Our target was a protein of the histidine phosphatase family from Gammaproteobacteria. The site was a mostly helical surface, where a hydrophobic patch lay between lysines on one side and polar and aromatic residues on the other.

Here is the target sequence, possibly one domain of the protein: MKHLILIRHAKSSWDNIYLTDFERPLAKRGIKDALLMEKFFINSGFEPDLILCSPANRTQQTYDIIFSNTYISSTIFENGLYHAGNAELINIIKANSKKINTLAIIGHNPSLHNLLIRLTKKDFKNFATSAIACLQIDLEWEKVEEANTELIFFKKPRDFKP

We began from this 93-residue minibinder: SEPRRELRRLSERQKREFRRAVDEFLAMGNVSQRIDDIFYALKGQYLQIRVAANRAIGGNATDEELRRAYRESRRAFRELMRPVRALLREARQ

Predicted starting complex, target first:
């Protein structure tokens, strides 16, 4: 069984108008939300064998918060994730070694939202910032499109607020 | 390369050190809004240090560029941790 973990970056800041989109950091709310999701993720017991993270500032900052206390064998900052359409995102997933059992991807909408819908065949209204989805996949990565996919969890920061 | 490995080791040491500060802050519970705002601003600065190091490690940086990144990261983190430690002492009162 393979596990695919999809993480949308935390809420970013637009406060500095001189920064490019690539450079935008997390907002204070985003940092707080990512800390909530780190606590959830530690308790989930999942330990990714590989993290593929978009190189944008906001995705890297989300990575550093959520995985600060989780052992990660390998992390790659994958340029393709910053502009990925659905086909490119699927190709990135399919290229993974059979030795990878738990893959995490930290990326952006709309591609993450669309991928979740495509793989689960369920309609979701949104994929919130800082949300984490975990999918169980019954085939190898190269056959992810043909696999039976089960949604194990899909949690967002609001799920952990009073 | 040796400078790349040195920067990676520094980055991991800084991560462990900053994690202890975060754990201490979160254990305090009810801090003032001012202290909360300052701590998260400092955490934002920490995250910038992390991203700069990660980009240097992951890119095509020369050994000279990696050594410069090492010195800048070490300096920036040292400067960051002074107000972090001071804030934690204040919050503990």
């Amino acid at each position: 069984m393979k596990h695919l973990i999809l993480i949308r970056h935390a809420k970013s800041s637009w406060d500095n108008i001189y920064l490019t989109d690539f450079e935008r950091p997390l907002a204070k709310r985003g940092i707080k939300d990512a800390l909530l999701m780190e606590k959830f993720f530690i308790n989930s017991g999942f330990e990714p064998d590989l993290i593929l993270c978009s190189p944008a500032n906001r995705t890297q900052q989300t990575y550093d918060i959520i995985f600060s206390n989780t052992y990660i064998s390998s992390t790659i900052f994958e340029n393709g994730l910053y502009h990925a359409g659905n086909a490119e995102l699927i190709n990135i997933i399919k290229a993974n070694s059979k030795k990878i059992n738990t893959l995490a991807i930290i990326g952006h909408n709309p591609s993450l939202h669309n991928l979740l819908i495509r793989l689960t065949k369920k309609d979701f209204k949104n994929f919130a910032t800082s949300a984490i989805a975990c999918l169980q996949i019954d085939l190898e990565w190269e056959k992810v499109e043909e696999a039976n996919t089960e949604l194990i969890f899909f949690k967002k920061p609001r799920d952990f607020k009073p | 390369s040796e400078p790349r490995r040195e920067l990676r080791r520094l980055s991991e040491r800084q991560k462990r050190e900053f994690r202890r500060a975060v754990d201490e802050f979160l254990a305090m519970g009810n801090v003032s809004q001012r202290i909360d705002d300052i701590f998260y601003a400092l955490k934002g600065q920490y995250l910038q240090i992390r991203v700069a190091a990660n980009r240097a490690i992951g890119g095509n940086a020369t050994d000279e560029e990696l050594r410069r990144a090492y010195r800048e990261s070490r300096r920036a983190f040292r400067e960051l941790m002074r107000p972090v430690r001071a804030l934690l002492r204040e919050a503990r009162q």

The binder met the site mainly with its second helix. All structures and outcomes here were computed rather than measured, so take every effect on binding as a prediction.

## Trial 1: Leu47

With leucine 47 to alanine in place, the binder was predicted to fall far short of the starting design, our first incumbent. Leu47, midway along the second helix, had nestled against the target's Ile31, Gln61 and Ile65. Alanine was probably too short to fill that space, and no reliable pose emerged.

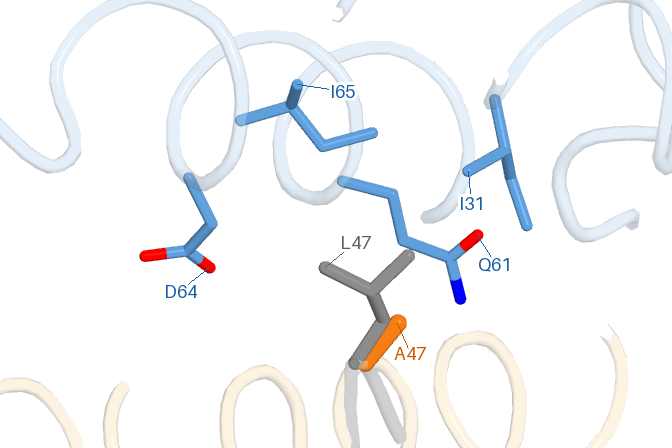
Leucine 47 (gray) to alanine (orange), laid onto the incumbent's pose, with target Ile31, Gln61 and Ile65 in blue. Only one of the repeated predictions is pictured each time, with dashes for its possible hydrogen bonds; the description keeps to bonds found in a majority of the models.

## Trial 2: Arg55

When the swap was arginine 55 to glutamate, predicted binding went down sharply. Further along that helix, Arg55 had leaned on target Phe22 and hydrogen-bonded to the backbone of Pro55. The variant could not be placed confidently, perhaps because this edge disfavoured a negative charge.

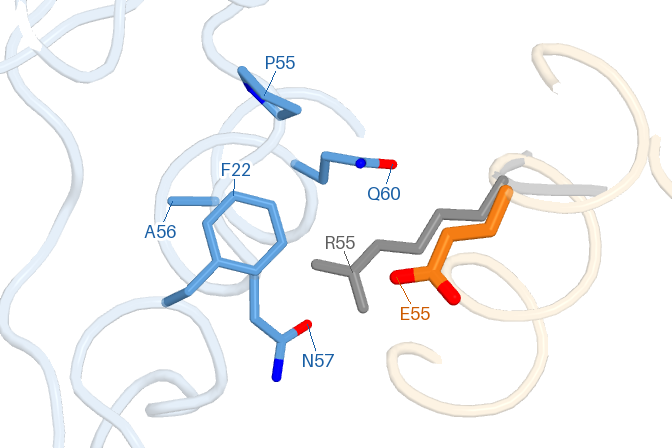
Arginine 55 to glutamate, overlaid on the incumbent's pose near target Phe22 and Pro55.

## Trial 3: Tyr40 and Val51

According to the prediction, tyrosine 40 to glutamine with valine 51 to tyrosine made the binder far worse at holding the target. Tyr40 had covered target Lys28, Ile31, Lys32 and Leu35, while Val51 touched Gln60. Losing one ring or crowding in another could explain the uncertain pose.

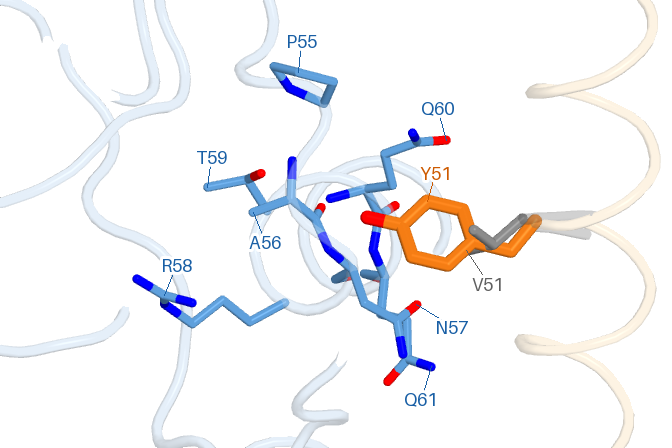
Valine 51 to tyrosine, overlaid on the incumbent's pose beside target Pro55 through Gln61.

## Trial 4: Asp36 and Asp37

With aspartate 36 to tryptophan and aspartate 37 to glutamine, the modelled interaction was strongly disfavoured. Early in the second helix, both aspartates had formed salt bridges to target Lys28, and Asp36 also to Lys32. Neutral replacements could not supply that attraction, a likely reason no convincing complex appeared.

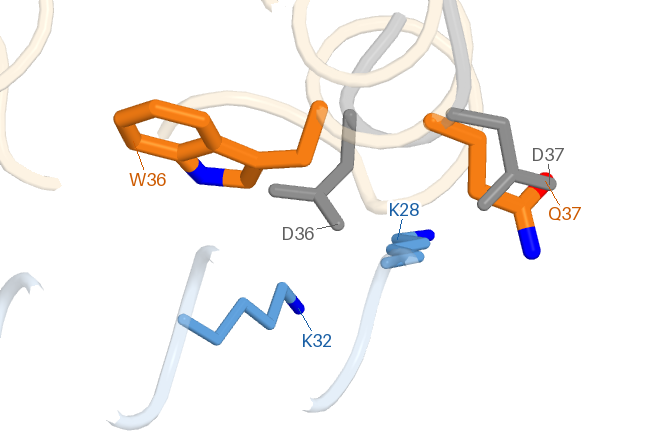
Aspartate 36 to tryptophan and aspartate 37 to glutamine, overlaid near target Lys28 and Lys32.

## Trial 5: Asp37 and Arg55

Once aspartate 37 to methionine and arginine 55 to lysine were introduced, predicted binding weakened greatly. Methionine removed the charge facing target Lys28, while lysine stayed positive but lacked arginine's flat tip for Phe22. The pose was doubtful, and neither swap could be blamed alone.

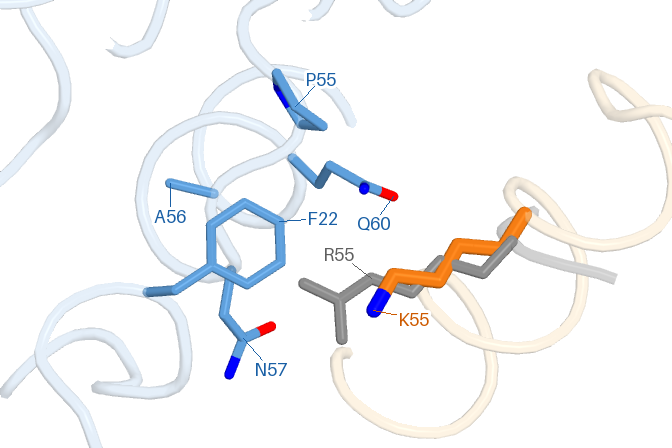
Arginine 55 to lysine, with target Phe22 and Pro55.

## Trial 6: Asp37

Versus the incumbent, aspartate 37 to asparagine was predicted to bind far worse. Asparagine kept roughly the same shape but could not form the salt bridge to target Lys28, and the pose became unreliable. That pointed to the charge itself.

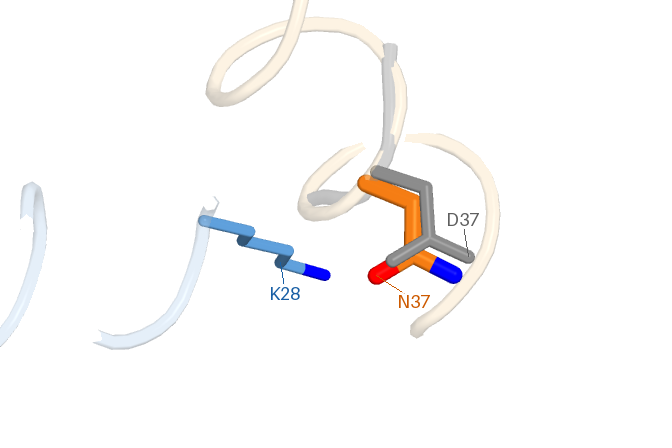
Aspartate 37 to asparagine, overlaid on the incumbent's pose opposite target Lys28.

## Trial 7: Gly29 and Asn54

With glycine 29 to proline and asparagine 54 to arginine in place, the binder outperformed the incumbent in the prediction. Asn54 had simply rested on target Phe77. Arginine kept that contact, reached Tyr63, hydrogen-bonded to Gln60 and formed a salt bridge with Asp64. Elsewhere, binder Asp36 lost its bridge to target Lys28, and binder Lys43 left Ile65.

Position 29, in a loop, made no lasting target contact either way, though proline may have stiffened that loop. Arginine offered the more visible explanation, but was not tested alone. Both swaps were carried forward.

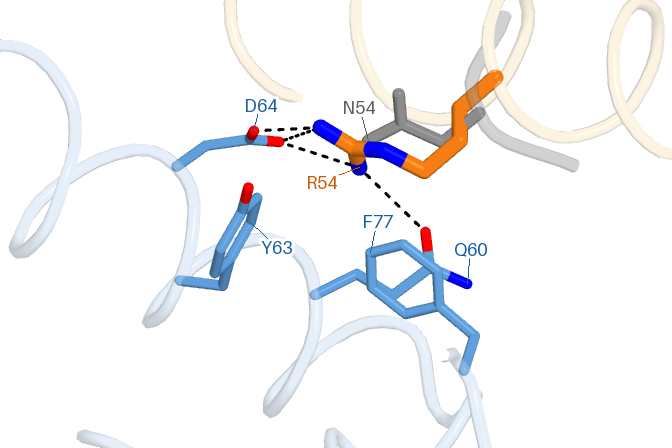
Asparagine 54 to arginine, among target Gln60, Tyr63, Asp64 and Phe77.

## Trial 8: Asp36 and Arg50

On changing aspartate 36 to asparagine and arginine 50 to histidine, computed binding dropped steeply. Asp36 had paired with target Lys32, and Arg50 with Asp64. Both replacements were largely neutral, so lost salt bridges plausibly explained the lack of a settled pose.

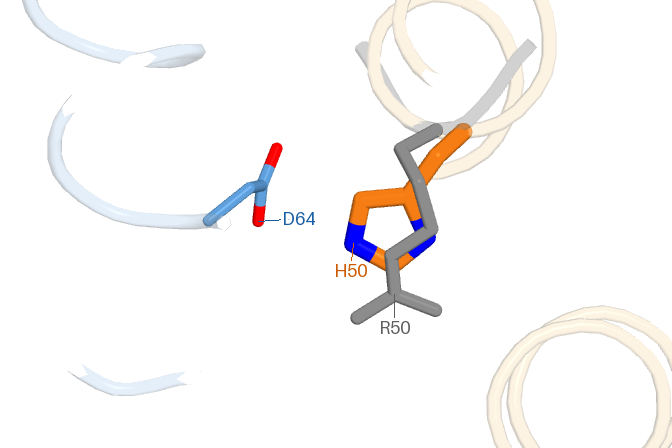
Arginine 50 to histidine, overlaid on the incumbent's pose beside target Asp64.

## Trial 9: Val51 and Arg54

By the prediction, valine 51 to alanine with arginine 54 to glutamate left the binder much worse at holding on. Alanine offered target Gln60 less surface, and glutamate put a negative charge where arginine had paired with Asp64. Repulsion seemed likely, though there was no trustworthy pose to inspect.

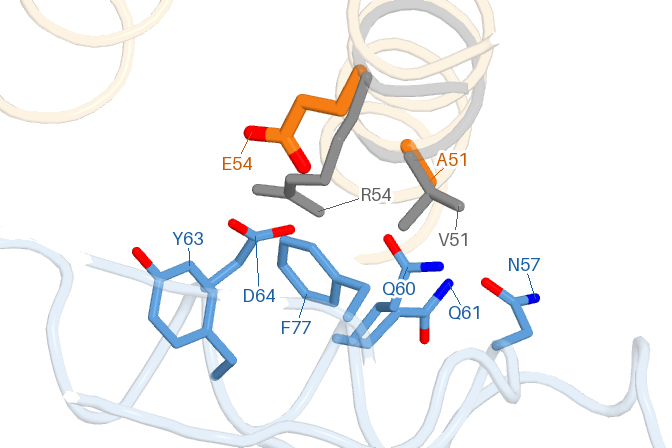
Valine 51 to alanine and arginine 54 to glutamate, overlaid near target Gln60, Tyr63, Asp64 and Phe77.

## Trial 10: Tyr40 and Arg50

Under tyrosine 40 to lysine and arginine 50 to isoleucine, the computed interaction was heavily disfavoured. Lysine brought positive charge where the ring had met target Ile31, Lys32 and Leu35, and isoleucine could not pair with Asp64. Either mismatch might have unsettled the pose.

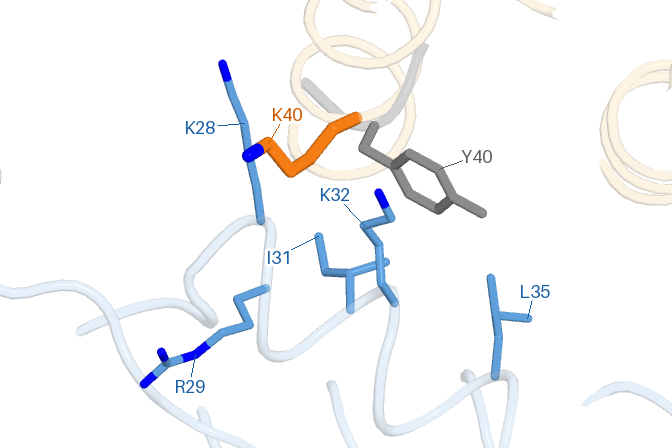
Tyrosine 40 to lysine, overlaid near target Lys28, Ile31, Lys32 and Leu35.

## Trial 11: Lys15 and Arg50

When lysine 15 to valine and arginine 50 to glutamine were introduced, modelled binding weakened severely. Lys15, on the first helix, had touched target Ser68. Again a design without Arg50's bridge to target Asp64 found no clear placement, although that position never changed alone.

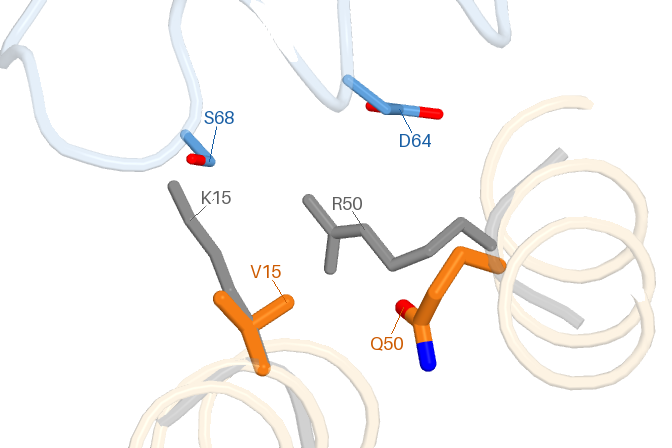
Lysine 15 to valine and arginine 50 to glutamine, overlaid near target Ser68 and Asp64.

## Trial 12: Gln14 and Gln33

Against the incumbent, glutamine 14 to isoleucine with glutamine 33 to arginine was predicted to bind better. These positions, on the first and second helices respectively, made no persistent target contact before or after. Binder Lys43 regained target Ile65, but the contacts did not clearly explain the gain. Both swaps joined the incumbent.

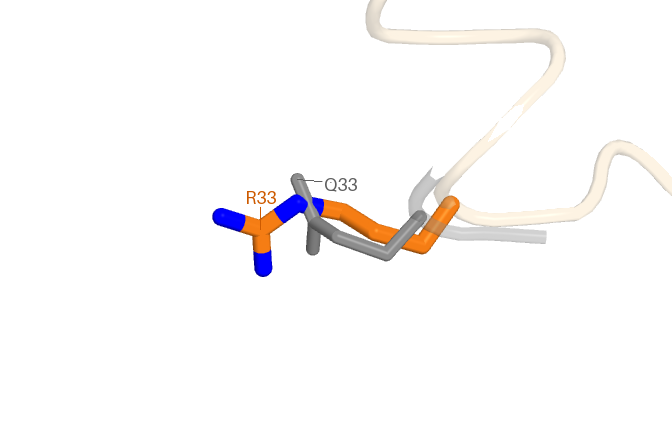
Glutamine 33 to arginine, with no target residue near enough to draw.

## Trial 13: Tyr40 and Arg55

Carrying tyrosine 40 to glutamine and arginine 55 to isoleucine, the binder was predicted to underperform the incumbent badly. The ring over target Ile31 and Leu35 was gone. So was the arginine that, in this incumbent, reached target Glu23 as well as Phe22 and Pro55. No dependable pose remained, and the two losses could not be separated.

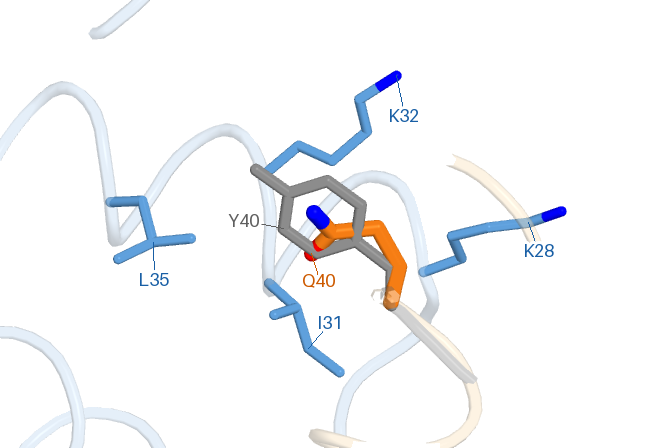
Tyrosine 40 to glutamine, overlaid near target Lys28, Ile31, Lys32 and Leu35.

## Trial 14: Asp37

When the swap was aspartate 37 to serine, expected binding fell a long way. Like asparagine, serine was polar but uncharged, and it too left the pose uncertain. Hydrogen bonding apparently could not stand in for the salt bridge to target Lys28.

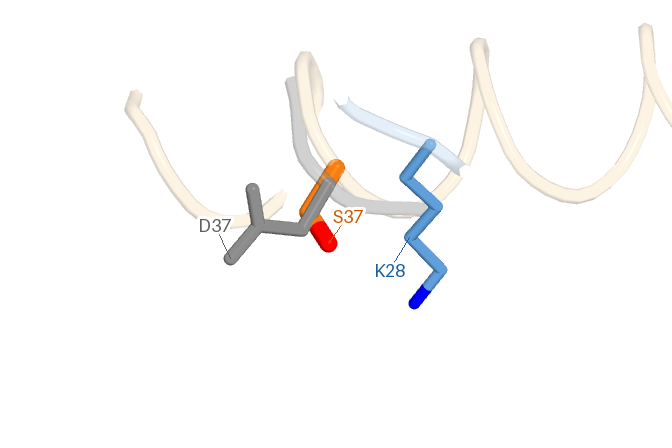
Aspartate 37 to serine, with target Lys28.

## Trial 15: Tyr40 and Arg54

According to the prediction, tyrosine 40 to methionine with arginine 54 to lysine greatly loosened the binder's hold. Methionine remained hydrophobic for target Ile31 and Leu35, and lysine remained positive for Asp64, yet no credible pose emerged. Perhaps the flat shape of tyrosine, arginine or both mattered too.

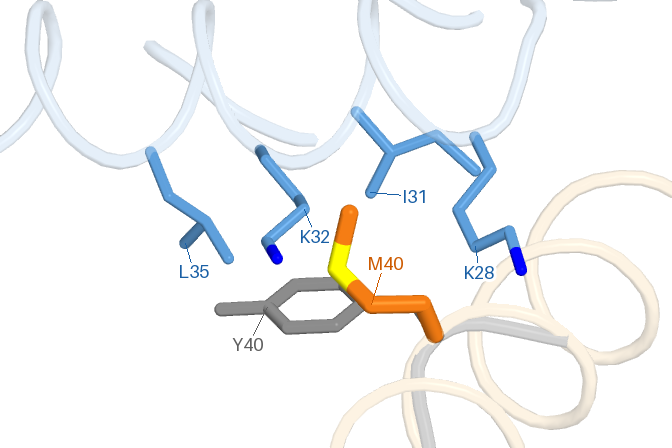
Tyrosine 40 to methionine, overlaid near target Lys28, Ile31, Lys32 and Leu35.

## Trial 16: Lys43

With lysine 43 to phenylalanine, the modelled interaction was strongly favoured. Both side chains lay against target Ile31, Leu35 and Ile65, but the ring probably covered that greasy patch better, without bringing a charge to it.

On the first helix, binder Arg19 gained a salt bridge to target Glu38 and traded its hydrogen bond with Ser68's backbone for another to that residue. Binder Lys15 and Arg55 lost their packing against Ser68 and Phe22, respectively. This variant became the incumbent.

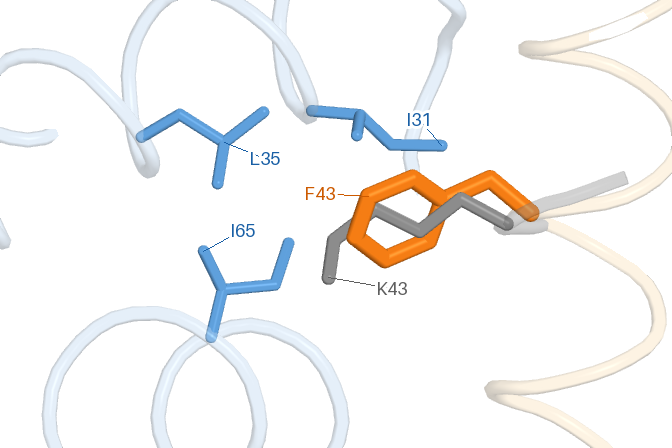
Lysine 43 to phenylalanine, with target Ile31, Leu35 and Ile65.

## Trial 17: Val22 and Arg55

Versus the incumbent, valine 22 to histidine with arginine 55 to alanine was predicted to bind about equally well. On the first helix, histidine settled against target Leu35, which valine had only grazed, and binder Lys15 gained a hydrogen bond to Ser68's backbone. Alanine gave up the bond to target Pro55. Either Arg55 was dispensable by now or the new contacts compensated. Neither swap was kept.

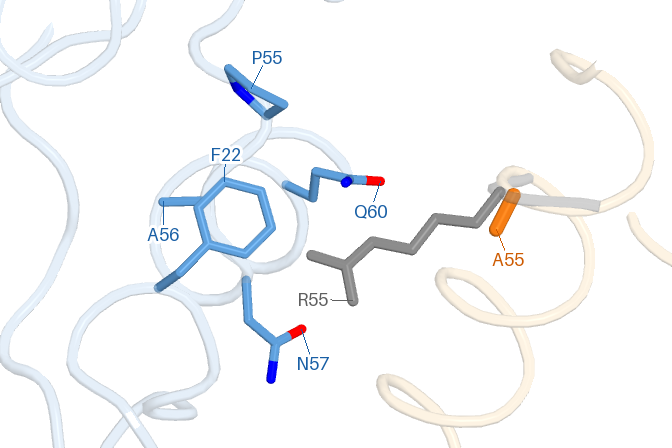
Arginine 55 to alanine, with target Phe22 and Pro55.

## What this target wanted

The best design came from trial 16 and was predicted to bind far better than the start, with a confidently modelled interface. It had acquired Ile14, Pro29, Arg33, Phe43 and Arg54.

Here is its sequence: SEPRRELRRLSERIKREFRRAVDEFLAMPNVSRRIDDIFYALFGQYLQIRVAARRAIGGNATDEELRRAYRESRRAFRELMRPVRALLREARQ

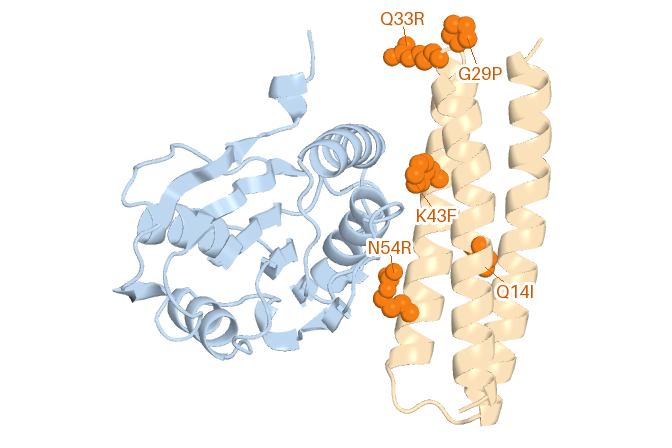
The final complex, with the target pale blue, the binder pale orange and the changed side chains as orange spheres.

The predictions favoured a helix with a hydrophobic centre and charged flanks. In the centre, they preferred aromatic rings at binder positions 40 and 43 and leucine at 47, together covering target Ile31, Leu35 and Ile65. On one flank, they favoured aspartates at binder positions 36 and 37 facing target Lys28 and Lys32, with the cleanest evidence for 37. On the other, they favoured arginines at 50 and 54 around target Asp64, the latter also reaching Tyr63 and Phe77. The evidence for 36, 40, 50 and 54 came only from paired swaps.

The predictions argued against shrinking the binder's Leu47, neutralising Asp37 or putting an acid at 55, and, less directly, against losing the ring at 40 or either arginine facing target Asp64.